Interviewer: The target is a response regulator from Hyphomicrobiales: MNVRVLIVEDEFLIGLEISGQLADAGYAVVGPAPSVADALKLVSSPGCDMALLDVNLGSESSAPVAAALKARAIPFVVLSGYRERSLAGDFNGAEILGKPFRSADLLVACKRCIEGTADPR

The starting binder is this nanobody: QVQLVESGGGLVQAGGSLRLSCAASGSISSLAIMGWYRQAPGKQRELVAAINGKGETKYADSVKGRFTLSRDNAKNTVYLQMNSLKPEDTAVYYCNVFWNGHYWGQGTQVTVSS

The predicted pose of the binder on its target:
């Protein structure tokens, strides 16, 4: 019912916008986590049912967060910038949502993610 | 649980100034984003200003240059200095903390008379 969505994003206006769109659609928001360290803490406690994961968090990759989510069978959607190349490794198998994205596209991606059609577990 | 205590609203003539403050108590992450939203009658609530844990600030275009948001980390308090107020700034102003969802103050009325 209250699906918990972790937001992993270092640009805080993007995080605020996503939070509003998710709340309006009935999701519970976890975060925001602007760094790998912060995200890993939230994945452990309080946890989440899915995540929205920006590929880059400033100068660091969010790949370790993707690895931690996969280890816990928590599905996620990768948020990718306009110029980001093909994603591999820990991001493999995850749905990719290109930035900038529309609210409707975010919500469709969240629904697909939770309903398990792309869950690599 | 986060509790928000707002103060500083009121009635002021156009061109005047007001300073809003919001003290957050309880358990609040240093990663929390704090700020102010406002809502005029019949309009949607809009972001006025927000500040993150790094001290980065963002302002609505309509208030840039007139409003200044600052944060006192020792008191977990944010201040919104509102200068050169216009009748269009009339609204209920809400303190907001964003951390695992949004926490809202009860709102404080700001009325700018011509």
């Amino acid at each position: 019912m209250n699906v918990r969505v972790l937001i992993v994003e270092d640009e805080f206006l993007i995080g605020l916008e996503i939070s509003g769109q998710l709340a309006d659609a009935g999701y519970a928001v976890v975060g925001p986590a602007p760094s790998v360290a912060d995200a890993l803490k939230l994945v452990s406690s309080p946890g989440c049912d899915m995540a929205l994961l920006d590929v880059n968090l400033g100068s660091e990759s969010s790949a370790p967060v993707a690895a931690a989510l996969k280890a816990r069978a928590i599905p996620f959607v990768v948020l990718s910038g306009y110029r980001e190349r093909s994603l591999a490794g820990d991001f493999n198998g995850a749905e990719i949502l290109g930035k900038p994205f529309r609210s409707a596209d975010l919500l469709v991606a969240c629904k697909r993610c939770i309903e398990g059609t792309a869950d690599p577990r | 649980q986060v509790q928000l205590v707002e103060s500083g609203g009121g009635l002021v003539q156009a061109g005047g100034s007001l300073r809003l403050s919001c003290a957050a108590s309880g358990s609040i992450s240093s990663l929390a984003i704090m700020g102010w939203y406002r809502q005029a009658p019949g309009k949607q609530r809009e972001l006025v200003a927000a500040i993150n844990g790094k001290g980065e600030t963002k302002y609505a275009d309509s208030v840039k240059g007139r409003f200044t948001l600052s944060r006192d980390n020792a008191k977990n308090t944010v201040y919104l200095q509102m200068n050169s107020l216009k009748p269009e700034d009339t609204a209920v102003y809400y303190c907001n903390v964003f951390w695992n969802g949004h926490y809202w103050g009860q709102g404080t009325q700001v009325t700018v008379s011509s």

How does it sit?

Designer: Every structure and outcome here is computed, and none is measured. Numbering runs sequentially along each chain, without an antibody scheme. The binder's I33, N52 and K58 gather around a hydrophobic helical patch, target F12, L13 and L16. CDR3 lies alongside, where N100 and G101 form backbone hydrogen bonds with target G31 and V29.

Interviewer: The first step pairs I33V with F98A. I33 rests on target F12 and L16, and F98 on target L16, S19, V29 and P32. What happens?

Designer: The predicted effect is positive, making this the current lead. V33 keeps both contacts, while A98 only grazes target L16. The binder's H102 trades its hydrogen bond to target S19 for packing there and bonds to the backbone of L16 and G20. Removing the ring may let CDR3 settle, though neither swap is isolated.

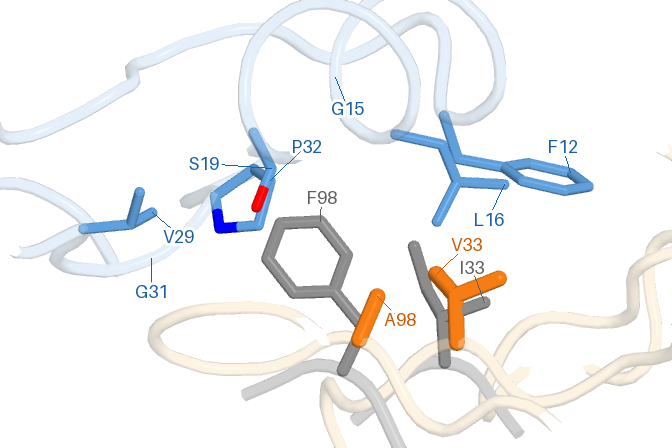
F98A and I33V, old side chains gray and new ones orange, with target residues including F12, L16 and S19 in blue. Here and below, any dashes link polar atoms that lie close in one sampled model; the text goes by what most predictions agree on, which may be fewer bonds.

Interviewer: What about V33I with K58E? V33 touches target F12 and L16, and K58 touches target F12 and L13.

Designer: This is predicted to bind far better and becomes the current lead. I33 also reaches target P32, and E58 keeps lysine's partners. The binder's Y37, L47 and W99 gain target L16, L13 and P32, respectively. Fuller packing may explain it, but the charge reversal could contribute too.

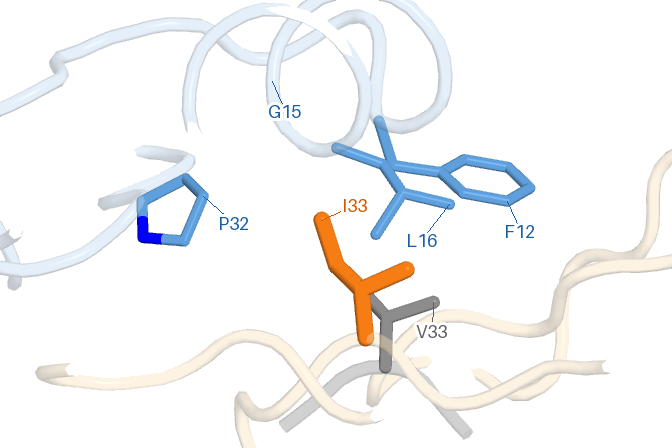
V33I beside target F12, L16 and P32.

Interviewer: Next come N52I and G101D. N52 leans on target F12, and G101 pairs with the backbone of target V29.

Designer: The predicted effect is strongly negative, with no reliable placement of the binder. Aspartate may disturb the backbone pairing, but this step cannot separate the swaps.

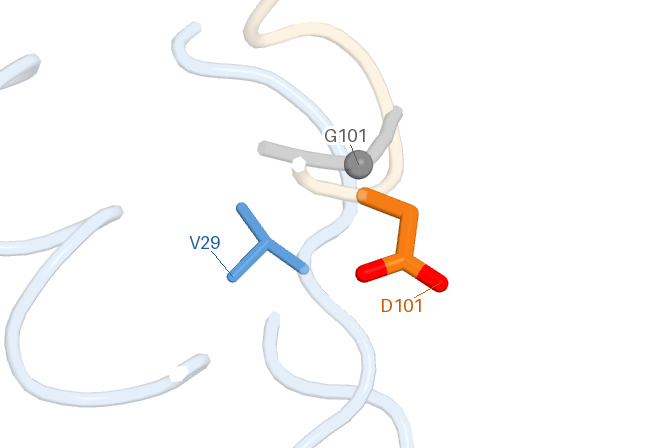
G101D beside target V29.

Interviewer: And A98V with N100Q? A98 brushes target L16, S19, G31 and P32, while N100 bonds to target G31 through both backbone and side chain.

Designer: That pair is predicted to bind far worse, and no dependable pose emerges. Glutamine may carry the amide too far out, or branched valine may fit awkwardly.

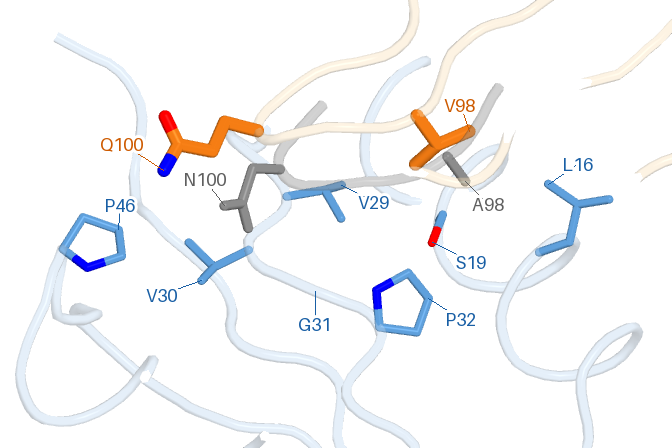
N100Q and A98V near target L16, G31 and P32.

Interviewer: W99 lies against target G31, P32 and L42. What does W99N do?

Designer: Its predicted effect is negative. N99 just skims target G31, probably because a small polar group cannot cover the surface that tryptophan's broad ring does.

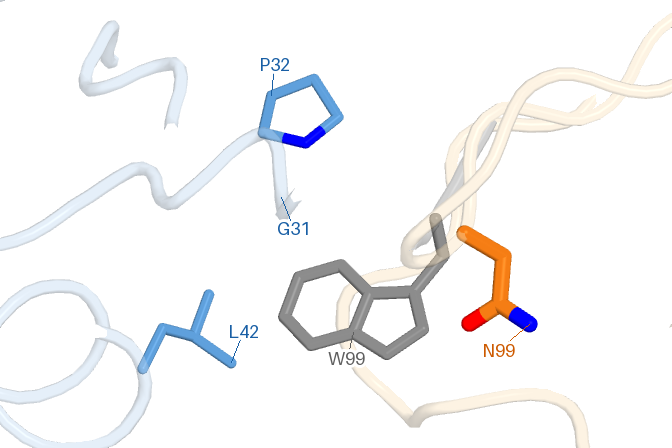
W99N with target G31, P32 and L42.

Interviewer: How about E58F and N100I? E58 contacts target F12 and L13, and N100 has its bonds to target G31.

Designer: Together they are predicted to bind much worse. F58 keeps the same partners, while I100 gives up the bonds and meets target L42 and P46. The binder's W99 picks up a backbone bond to target G31 but loses P32. Hydrophobic contact may be a poor substitute for asparagine's bonds, although F58 could share the blame.

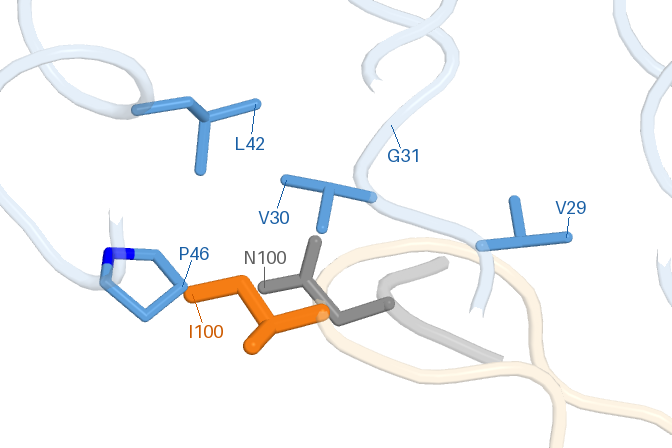
N100I near target G31, L42 and P46.

Interviewer: Then I51Y with A98H. I51 hardly reaches target F12, and A98 sits lightly by target L16, S19, G31 and P32.

Designer: The predicted effect is very negative, and the binder's position is uncertain. There are no contacts to explain it, and bulk at 98 is not enough of a reason, since the start accommodates phenylalanine there.

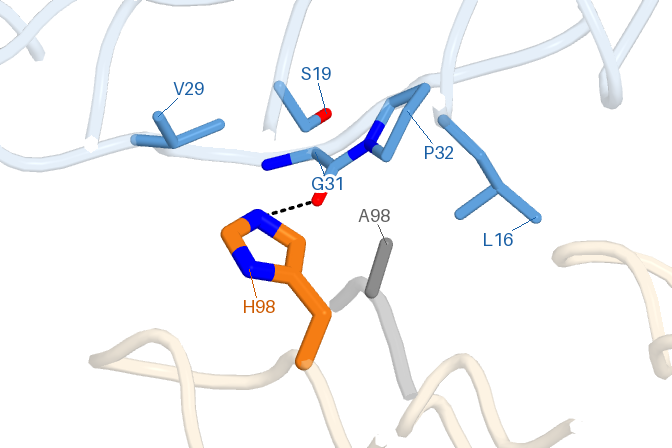
A98H among target L16, S19, V29 and P32.

Interviewer: I33 spans target F12, L16 and P32. What about I33S alone?

Designer: It is predicted to bind far worse. S33 retains only a faint touch on target F12. The binder's Y37 also loses target L16, and H102 loses a hydrogen bond it makes to target S19 in the current lead. Serine seems too small and polar for this patch.

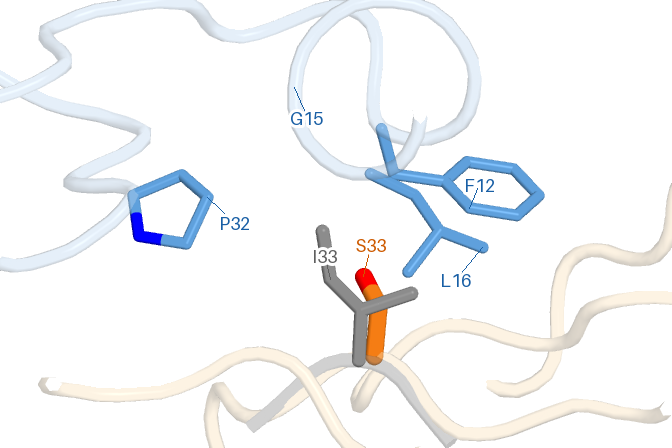
I33S facing target F12, L16 and P32.

Interviewer: And G101D by itself, at the backbone pairing with target V29?

Designer: The predicted effect is strongly negative, with no trustworthy pose, so this swap needs no help from N52I. The loop may require glycine's compactness or its unusual backbone angles.

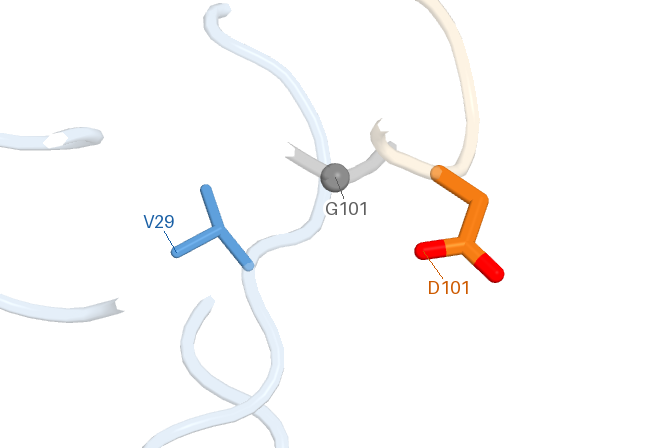
G101D next to target V29.

Interviewer: N100D changes the side chain that bonds to the backbone of target G31. How does it fare?

Designer: It is predicted to bind much worse and finds no convincing placement. Aspartate has nearly asparagine's shape but is charged and lacks its hydrogen bond donor, which suggests the neutral amide matters.

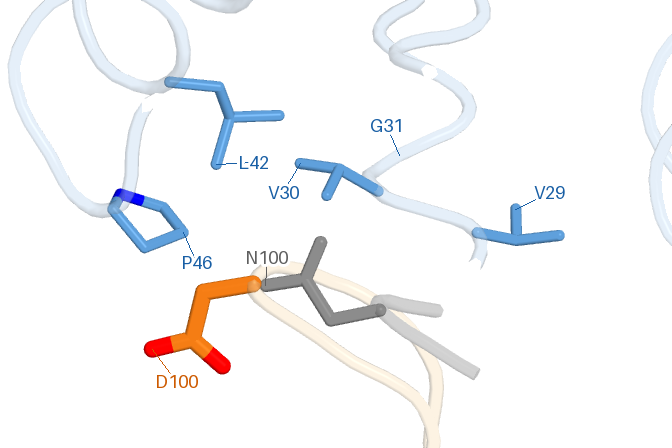
N100D near target V29, V30 and G31.

Interviewer: Now N52W with H102N. N52 touches target F12. H102 lies along target S19, G20 and A23, bonding to S19 and the G20 backbone.

Designer: Here the predicted effect is sharply negative, and the pose is unresolved. Tryptophan might crowd the site, or asparagine might cover too little of the helix.

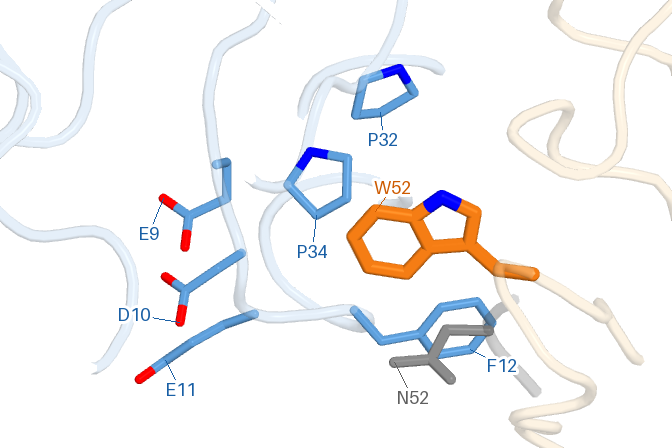
N52W near target E9, D10, E11 and F12.

Interviewer: L31 rests against target D38. What comes of L31F?

Designer: The variant is predicted to bind far worse. F31 still meets target D38, but the binder's L47 and W99 lose target L13 and P32. The ring may nudge the binder, though these modest changes hardly explain so large a drop.

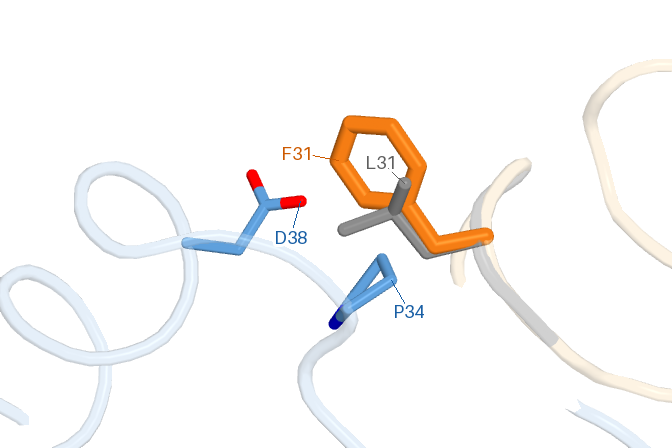
L31F beside target P34 and D38.

Interviewer: What about I33V with N100S, changing the residue on target F12, L16 and P32 and the one bonded to target G31?

Designer: The predicted effect is heavily negative, without a reliable pose. Valine appears in an earlier lead, so suspicion falls on serine's short reach, but the swaps are not separated.

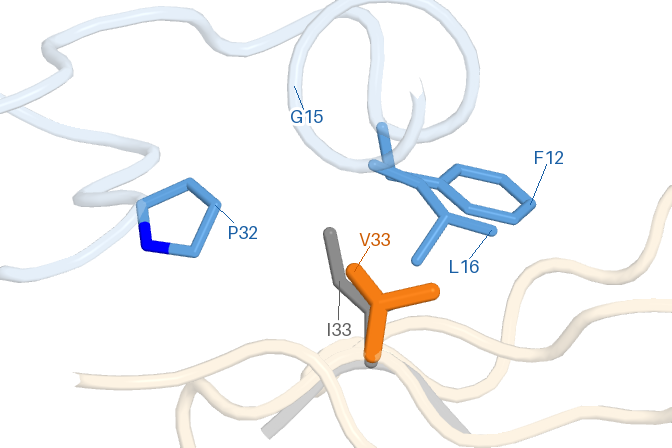
I33V laid onto the earlier design's pose, with target F12, L16 and P32.

Interviewer: And G101M, where glycine bonds to target V29?

Designer: It is predicted to bind far worse. The pose shifts, and M101 loses the bond, only grazing target V29. The binder's Y37 and W99 gain bonds to the target backbone, but L31 and W99 lose packing. An uncharged side chain apparently disrupts the pairing too.

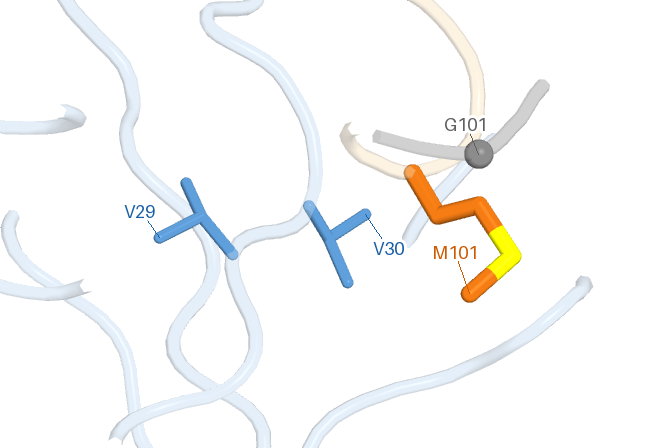
G101M by target V29 and V30, with the old binder laid onto the new pose.

Interviewer: H102F replaces the histidine that covers target S19, G20 and A23 and bonds to the first two. The result?

Designer: The predicted effect is positive, and this becomes the current lead. F102 forgoes the hydrogen bonds, keeps the packing and adds target L16. The binder's L47 moves from target L13 to L16, and W99 loses target P32. This helix face seems to reward a flat nonpolar ring more than polar bonds.

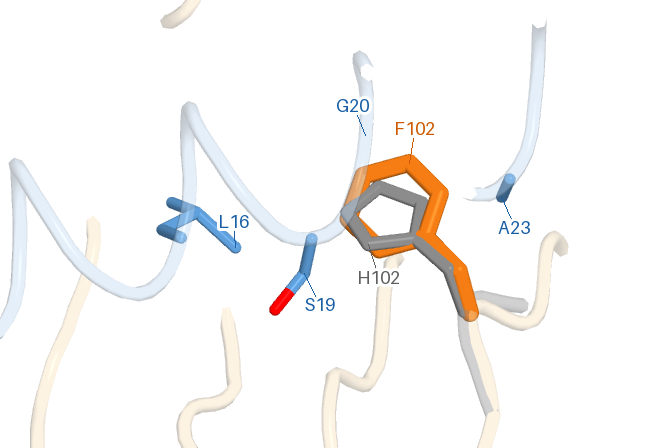
H102F against target L16, S19, G20 and A23.

Interviewer: Then I33L with F102L? I33 contacts target F12, L16 and P32, and F102 covers target L16, S19, G20 and A23.

Designer: The pair is predicted to bind much worse. L33 keeps the same partners, while L102 holds only target S19 and A23. Losing the ring is a plausible cause, though different branching at 33 may also count.

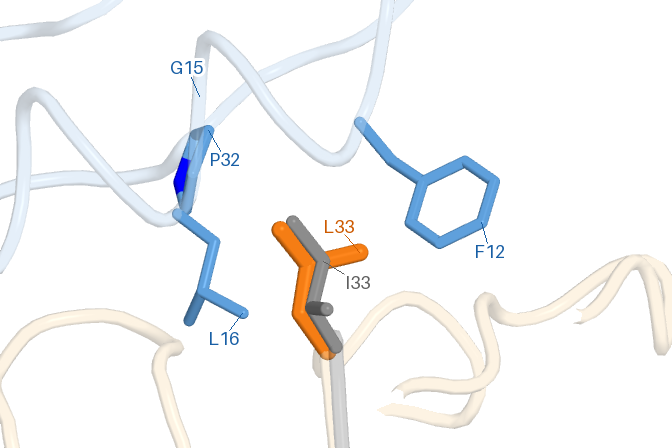
I33L beside target F12, L16 and P32.

Interviewer: A98 is in light contact with target L16, S19, G31 and P32. What does A98G do?

Designer: The predicted effect is negative. G98 brushes only target L16 and P32. The binder's I33 loses target P32 as W99 regains it, and L47 returns to target L13. Alanine's methyl may fill a small gap or steady the backbone.

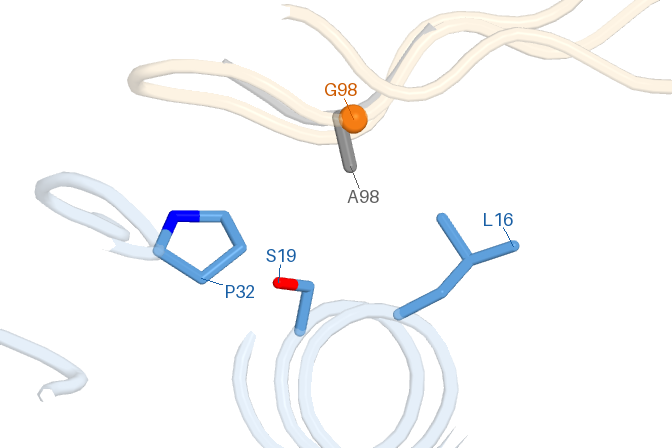
A98G with target L16, S19 and P32.

Interviewer: And N96S with G101N? N96 skims target L16, and G101 has its bond to target V29.

Designer: This is predicted to bind far worse. S96 still skims target L16, but N101 loses the backbone bond. The binder's L47 gains target L13 and E17, and A50 gains target F12. Given the other swaps at 101, losing glycine is the likelier cause.

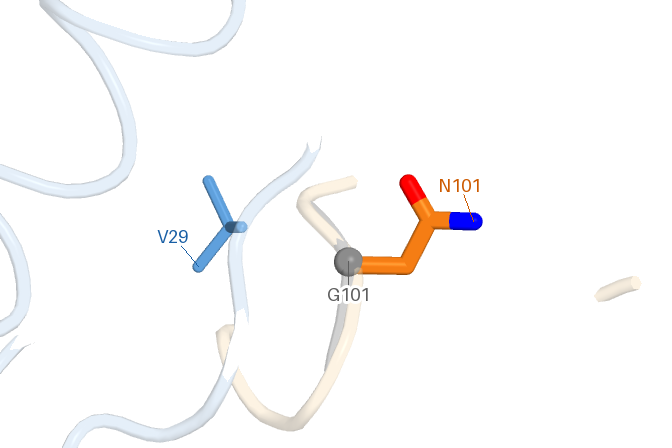
G101N beside target V29.

Interviewer: Which design comes out best overall?

Designer: The one carrying K58E, F98A and H102F, with isoleucine restored at 33. It has a confidently modelled interface and is predicted to bind far better than the start: QVQLVESGGGLVQAGGSLRLSCAASGSISSLAIMGWYRQAPGKQRELVAAINGKGETEYADSVKGRFTLSRDNAKNTVYLQMNSLKPEDTAVYYCNVAWNGFYWGQGTQVTVSS

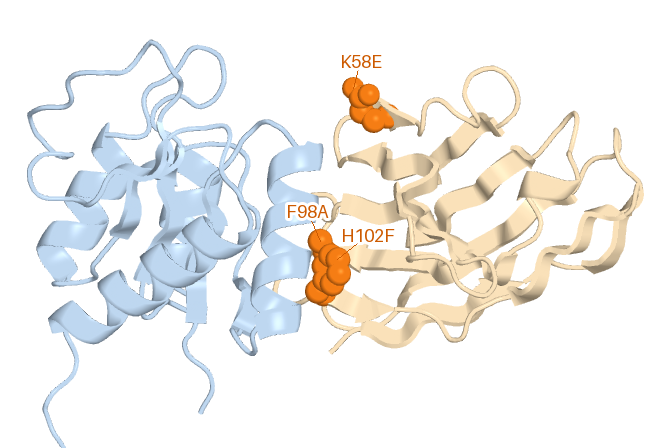
The whole final complex, target pale blue and binder pale orange, with side chains that differ from the start as orange spheres.

Interviewer: So what does this target want from a binder?

Designer: The predictions favor backbone pairing beside close hydrophobic packing. Keep G101 against target V29, and N100's neutral amide at target G31. Cover target F12, L16 and P32 with I33, lay F102's ring along the helix from target L16 to A23, and keep broad W99 over target G31 and L42. Alanine is favored over glycine at 98, and leucine over phenylalanine at 31. N52 and E58 sit on target F12, though their separate contributions are unknown. The predictions argue against adding a side chain at 101, replacing asparagine at 100, or putting small polar residues at 33 or 99.